# Designing a nanobody against Persicobacter twitching motility protein PilT

PilT target: MDRIFLDTNVVLDLLLKRKEFLTDAIRLFTLIEYKKIEAVVCPVTYTTASYFLSREKYQNQDELFTWLSILLKTAVVDGEIIQKALHSKFRDFEDSVQHQCAINEGCKVIITRNRKYFQHALLPVMLPKEYLASLEK

Starting nanobody, numbered sequentially: QVKLQESGGGLVQPGGSLRLSCASSVPLSDFARMGWYRQAPGKQRELVAGIYDDGDTTYADSVKGRFTISRDDAKNTVFLQMNSLTTEDTAVYYCNARDLEGTVLQLYWGQGTQVTVSS

Folding the sequences together gives this model.
Amino acid sequence: MDRIFLDTNVVLDLLLKRKEFLTDAIRLFTLIEYKKIEAVVCPVTYTTASYFLSREKYQNQDELFTWLSILLKTAVVDGEIIQKALHSKFRDFEDSVQHQCAINEGCKVIITRNRKYFQHALLPVMLPKEYLASLEK
Amino acid sequence: QVKLQESGGGLVQPGGSLRLSCASSVPLSDFARMGWYRQAPGKQRELVAGIYDDGDTTYADSVKGRFTISRDDAKNTVFLQMNSLTTEDTAVYYCNARDLEGTVLQLYWGQGTQVTVSS
Repeated sequence: MDRIFLDTNVVLDLLLKRKEFLTDAIRLFTLIEYKKIEAVVCPVTYTTASYFLSREKYQNQDELFTWLSILLKTAVVDGEIIQKALHSKFRDFEDSVQHQCAINEGCKVIITRNRKYFQHALLPVMLPKEYLASLEK
Repeated sequence: QVKLQESGGGLVQPGGSLRLSCASSVPLSDFARMGWYRQAPGKQRELVAGIYDDGDTTYADSVKGRFTISRDDAKNTVFLQMNSLTTEDTAVYYCNARDLEGTVLQLYWGQGTQVTVSS
């Protein structure tokens, strides 16, 4: 079973029904729901999602996060992860922390819409569409 | 407000069958997908079966060939037919639905129904 890391924005594509990306997000989450792949997220994914859902006046965040916590493994972020993130070449600190989480959890690949922001990653980086295409063989 | 109510749980012997029902307070056409999850003692809740608004179904590997999900739109009800039950199927079974409309994904959970498979 492949273990993958999901960038926060990929999760937000599903939650906020972002039109251009929603089809691929649904396909990814279907594979996760039926345990065809394992997916890992950083705890920041939840705090960021909470912020955006609050701006949408969404009332049932707990039910949505319960569902996500069933489907996704949440990485541990401790002081060691933070120190490693601080000593990286990543431009964006949140992306650096996500990268360290992916490494620490033994993820095969990082899934993100913004390959540029992960250009210094030590793991393969794929767009959702690219990853899904790689499974069709 | 959307409400989901499960029924049909109970005690059954290994090899037996049960049929679970999930009644919705709104038309099933309001949902993109409905499904059944289960949670065994000491374990995380897991997906068992799903049914999409176009009728497509999916199943966890552990229940394929034994369980069947179906829907009756006239009754606003989704069913899970469970055959050839084993003690490993003992769990609380939850109905879940995902909305079709809106700008943010909405999820609804039922309260759960207990299924116990025991000699």

All structures and outcomes here are computed, not measured, with each variant judged by how a prediction model scores its interface.

## The CDR3 loop

How does the starting design, the first baseline, respond to E101→Q, G102→Y and L105→R?

Result: Predicted affinity decreases, and the mutant cannot be placed reliably. Binder L105 had rested against target L14, L15, K17 and W67, a largely hydrophobic site probably ill suited to arginine's charge, though the other mutations may contribute.

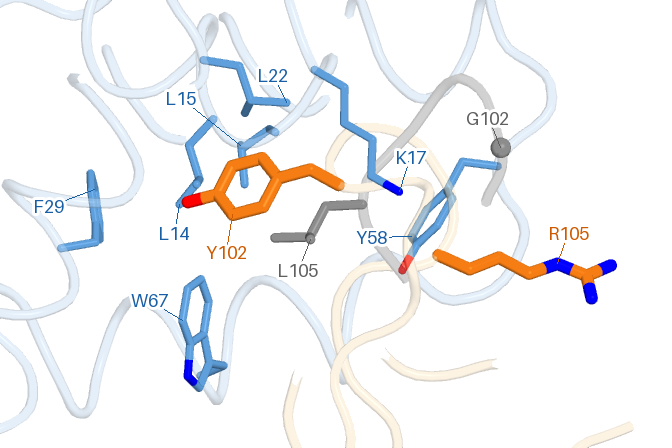
L105→R and G102→Y overlaid on the baseline pose, with old side chains gray, new ones orange and target residues, including L14, L15, K17 and W67, blue. Here and below, any dashes link polar atoms that lie close in one sampled model; the text goes by what most predictions agree on, which may be fewer bonds.

What do D99→G and L105→K do?

Result: The pair is expected to hurt, and its pose is uncertain. It removes binder D99's salt bridge to target K17 and puts a positive charge in the leucine's site beside that same lysine, which may be unfavorable.

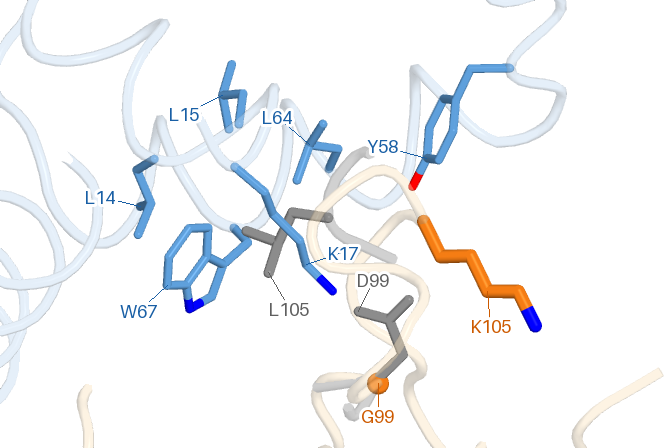
L105→K and D99→G overlaid on the baseline pose near target L14, L15 and K17.

What about L105→I with L107→S?

Result: This mutant scores below the baseline, with no dependable pose. Serine offers little to replace binder L107's packing against target L64 and W67, and isoleucine's different branching may fit poorly at 105.

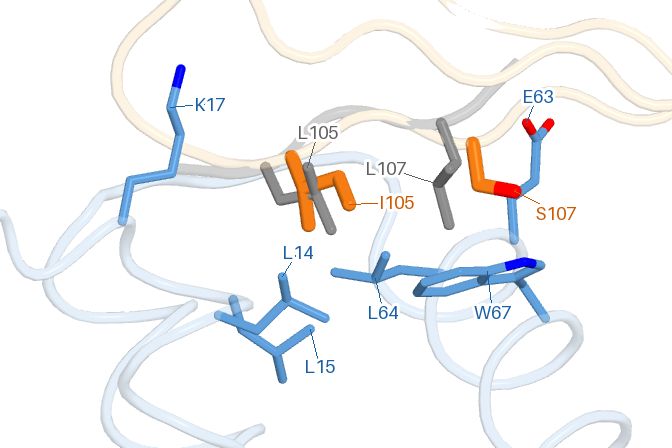
L105→I and L107→S beside target L14, L15, L64 and W67.

How do G102→Y and V104→I fare?

Result: They are inferior by the score. Binder G102 had grazed target K17, while V104 lay against target E56 and Y58. Added bulk may crowd the loop, but the prediction is too uncertain to show it.

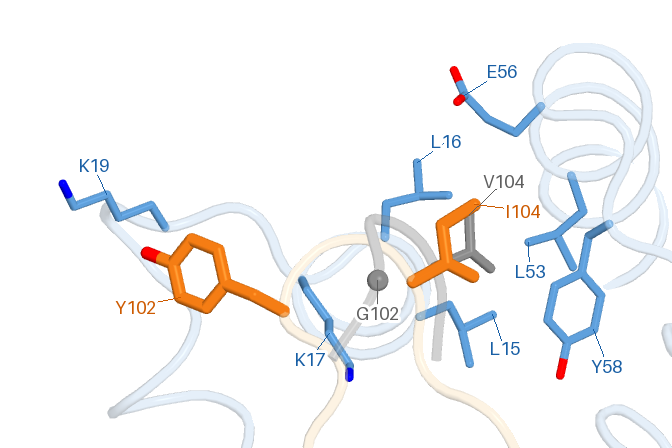
V104→I and G102→Y near target K17, E56 and Y58.

## CDR1, CDR2 and the neighboring CDR3 residues

What follows from Y52→K in CDR2 with L100→W and L107→K in CDR3?

Result: Predicted affinity falls, and no convincing pose emerges. The mutant gives up the tyrosine that hydrogen-bonded to target T30 and the leucine that met target L64 and W67. Either loss, or tryptophan's bulk, could be responsible.

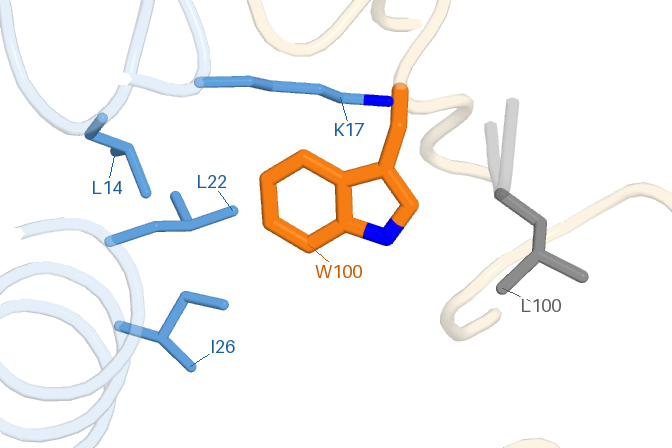
L100→W overlaid on the baseline pose near target L14, K17, L22 and I26.

What happens with A32→Y in CDR1 and Y52→F in CDR2?

Result: Predicted affinity increases, and this becomes the baseline. Where alanine had no steady contact, binder Y32 reaches target I26, while binder F52 trades a hydrogen bond to target T30 for packing. Aromatic rings plausibly suit the nonpolar parts of this helix. CDR3 also adjusts: D99 loses its salt bridge to target K17, L100 and G102 engage that lysine, and T103 hydrogen-bonds to target E56.

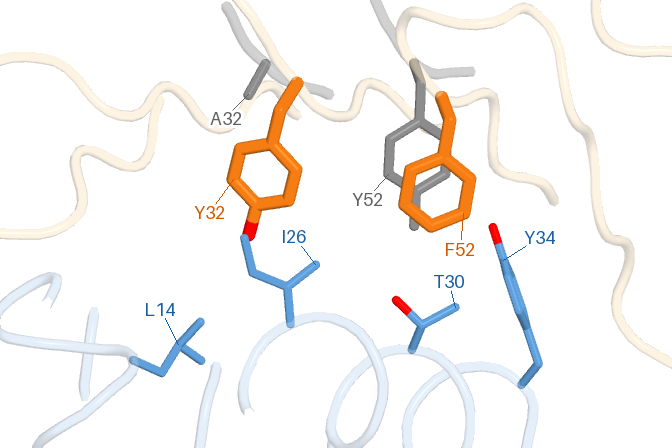
Y52→F and A32→Y beside target I26, T30 and Y34.

How does CDR2 take G50→W and T58→W?

Result: The mutant scores far below the baseline and has no reliable placement. Binder T58 had packed against and hydrogen-bonded to target Y34, with binder G50 close by. There may be too little room for two tryptophans.

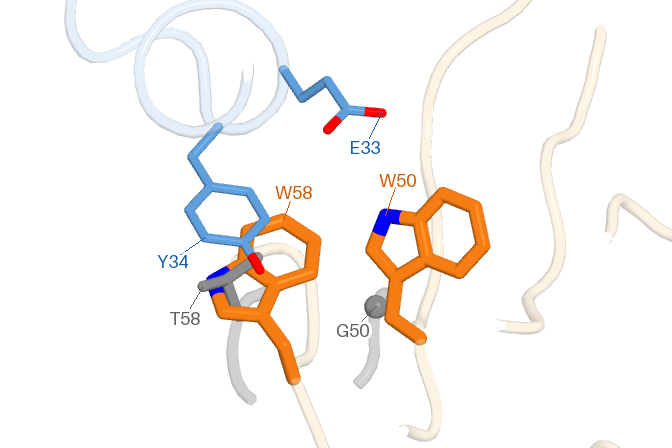
T58→W and G50→W near target E33 and Y34.

What if the reversion F52→Y accompanies L100→V?

Result: The combination is expected to hurt, and its pose is unresolved. Binder L100 had come to touch target K17, L22 and I26. Valine may fit there less well, but its effect cannot be separated from restoring the hydroxyl near target T30.

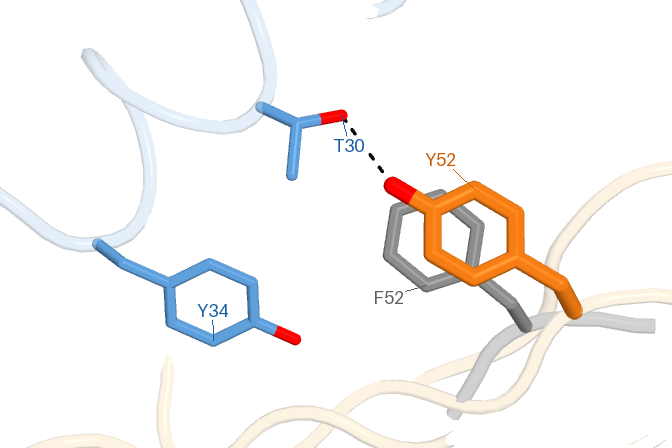
F52→Y beside target T30 and Y34.

## Around target Y34, W67 and K17

How do T58→S and L107→F compare with the baseline?

Result: They score below it. Binder S58 still lies against target Y34 but lacks threonine's hydrogen bond. Binder F107 keeps the contacts with target L64 and W67, yet binder L105 loses touch with that tryptophan, perhaps displaced by the larger ring.

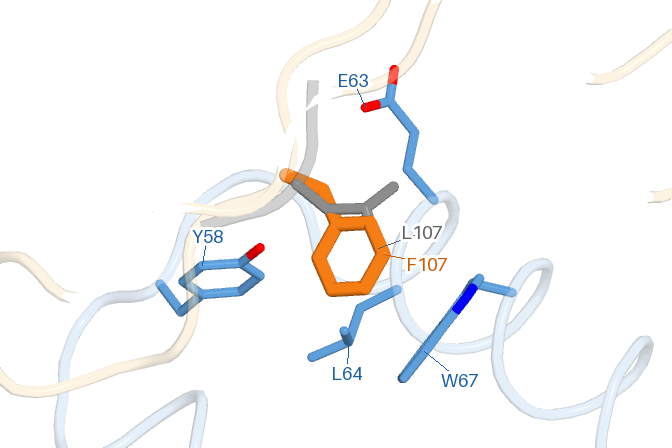
L107→F among target Y58, E63, L64 and W67.

What is the effect of G102→K and L107→I?

Result: Predicted affinity drops, without a trustworthy pose. Binder G102's backbone had hydrogen-bonded to target K17, which another lysine might repel. Isoleucine could also alter the fit against target L64 and W67.

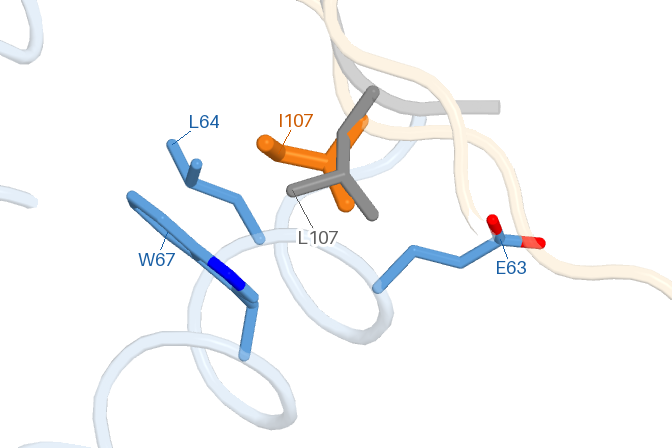
L107→I near target E63, L64 and W67.

Where do G50→T and G102→Y leave the design?

Result: It is far inferior by the score, and its placement is doubtful. Both glycines sat close to the target, at its Y34 and K17 respectively, so side chains may cost space or backbone freedom.

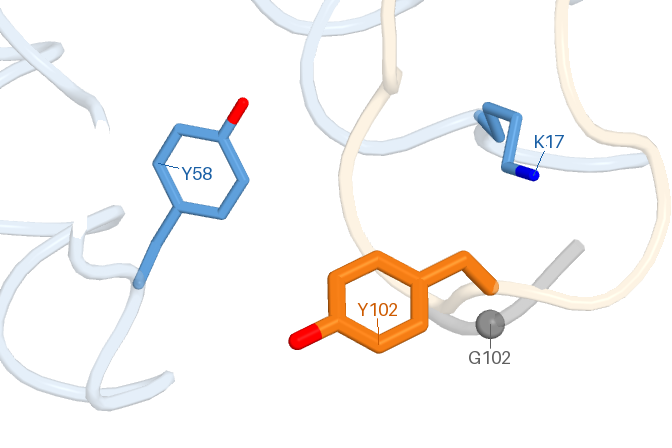
G102→Y beside target K17 and Y58.

What comes of I51→R, L100→I and T103→V?

Result: The mutant scores below the baseline, with no settled pose. Valine lacks the hydroxyl that binder T103 offered target E56, and isoleucine reshapes a side chain touching target L22 and I26. Binder I51 had no steady target contact, so contacts do not explain its part.

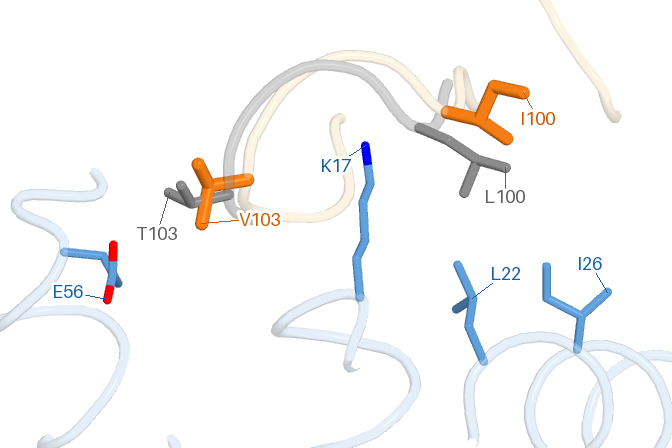
L100→I and T103→V near target K17, L22, I26 and E56.

How does CDR3 respond to G102→L and Q106→I?

Result: Predicted affinity decreases sharply, and the complex is poorly defined. Binder Q106 had only brushed target Y58, so suspicion falls more on replacing the glycine bonded to target K17, although neither mutation is isolated.

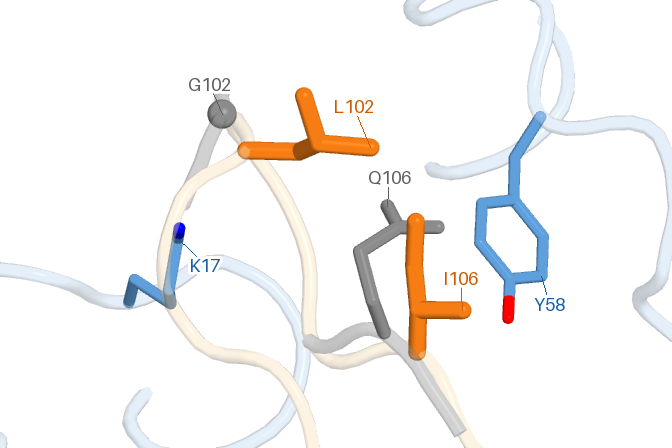
G102→L and Q106→I beside target K17 and Y58.

What about R98→N with G102→E?

Result: These are expected to hurt greatly, and no credible pose is found. Asparagine cannot reproduce binder R98's salt bridge to target E33 and may not reach target W67. Any attraction between the new glutamate and target K17 appears insufficient to compensate.

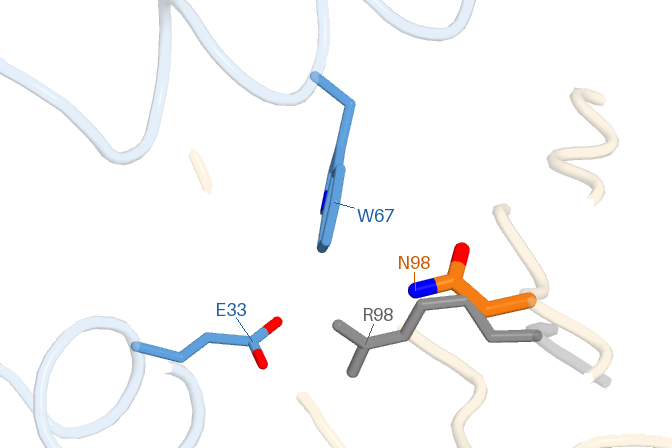
R98→N near target E33 and W67.

What do G50→I, T58→I and G102→Q do together?

Result: The mutant is inferior by the score, and the binder shifts position. Binder I50 meets target Y34 and I58 moves onto target L31, while Q102 loses the backbone bond to target K17. Binder Y37 and R98 leave target W67, and binder T103 loses its bond to target E56. The new packing seems not to repay these losses.

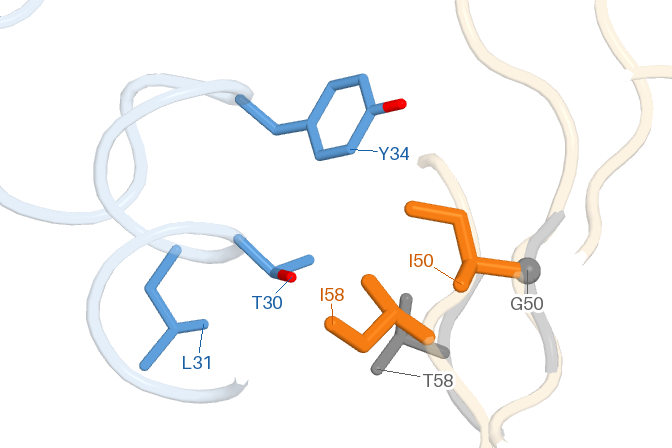
T58→I and G50→I near target T30, L31 and Y34, with the old binder overlaid on the new pose.

How do T58→I, L100→Y and L105→Y fare?

Result: Predicted affinity declines, leaving the pose uncertain. Isoleucine has no hydroxyl for target Y34, and the tyrosines may be too large for the leucine sites at target L22 and I26 and at target L14 and L15.

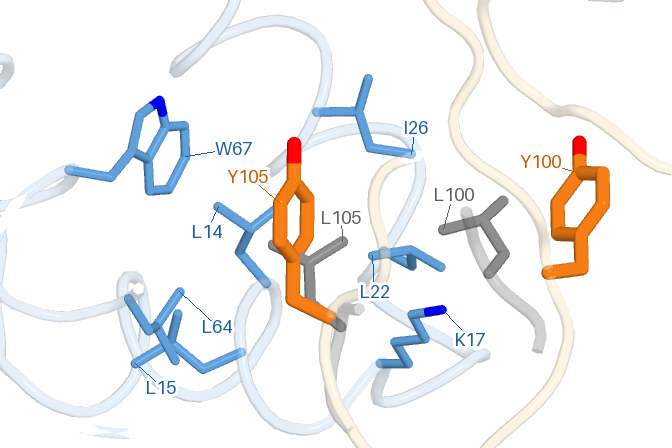
L105→Y and L100→Y among target L14, L15, L22, I26 and W67.

## CDR3 between target E56 and I26

What happens with T58→S, D99→G and T103→N?

Result: The mutant scores far above the baseline and replaces it. Binder N103 keeps the hydrogen bond to target E56, S58 packs against target Y34, and position 99 still has no steady contact. Binder L107 and W109 gain contacts with target E63, and W109 with target W67, while binder E101 loses its backbone bond to target K17. Glycine may let the loop settle differently, but the mutated residues' own contacts do not explain the gain, and T58→S also appeared in a lower-scoring mutant.

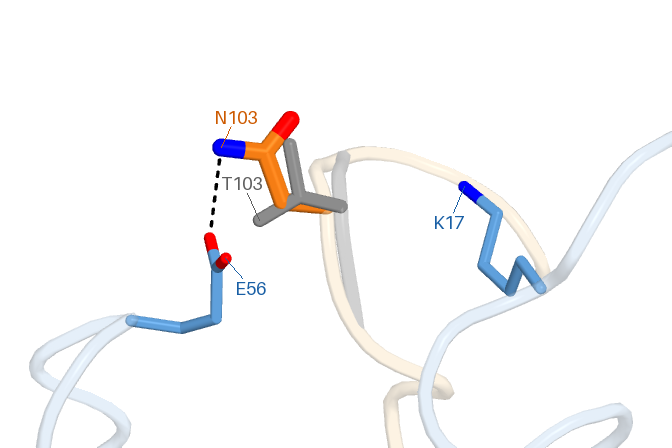
T103→N beside target K17 and E56.

What is the effect of R98→L and L100→S?

Result: The pair is expected to help and is carried forward. Binder S100 hydrogen-bonds to target K17, and binder Y32 now packs against target K17 and L22, perhaps using room the leucine vacated. Binder L98 merely skims target I26, giving up arginine's contacts with target E33 and W67. Binder R33 exchanges its contacts with target Y34 for a hydrogen bond to target T30, and binder Y37 loses its bond to target W67.

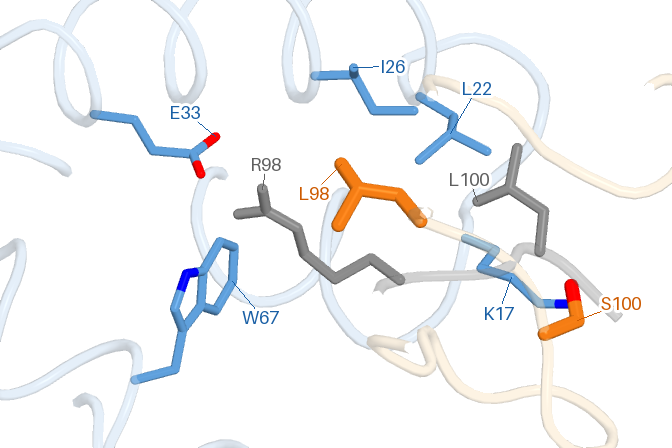
L100→S and R98→L near target K17, L22, I26, E33 and W67.

## The whole interface

The best design carries A32→Y, Y52→F, T58→S, R98→L, D99→G, L100→S and T103→N. It scores far above the start, with a confidently predicted interface.

Final nanobody: QVKLQESGGGLVQPGGSLRLSCASSVPLSDFYRMGWYRQAPGKQRELVAGIFDDGDTSYADSVKGRFTISRDDAKNTVFLQMNSLTTEDTAVYYCNALGSEGNVLQLYWGQGTQVTVSS

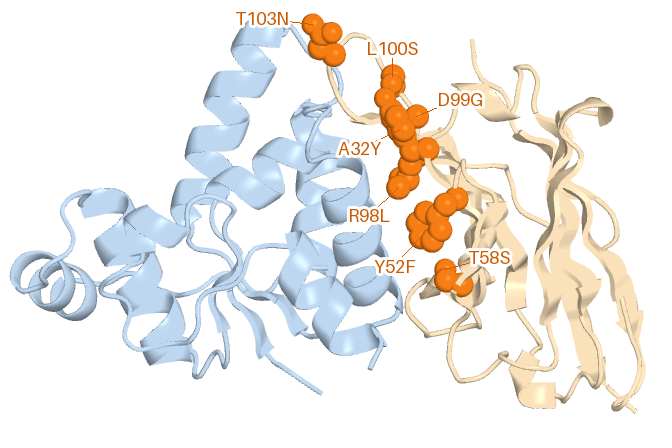
The final complex, with the target pale blue, the binder pale orange and side chains that differ from the start as orange spheres.

Because mutations came in groups, preferences at single positions are inferences. The predictions favor aliphatic packing from CDR3: V104 against target L53, E56 and Y58, L105 against target L14 and L15, and L107 against target W67. They also favor aromatic rings at binder 32 and 52, covering target L22, I26 and T30.

Around this packing, the favored design uses small polar side chains. In its final model, S58 hydrogen-bonds to target Y34, S100 to target K17 and N103 to target E56. Unchanged charged residues add salt bridges: binder R33 to target E33, binder D54 and D56 to target R27, and binder D61 to target K36.

The predictions favor keeping glycine at binder 50 and 102, and accept it at 99 alongside S58 and N103. They disfavor bulky residues at binder 58 and replacing leucine at 105 or 107, where even mutants carrying isoleucine score below their baselines.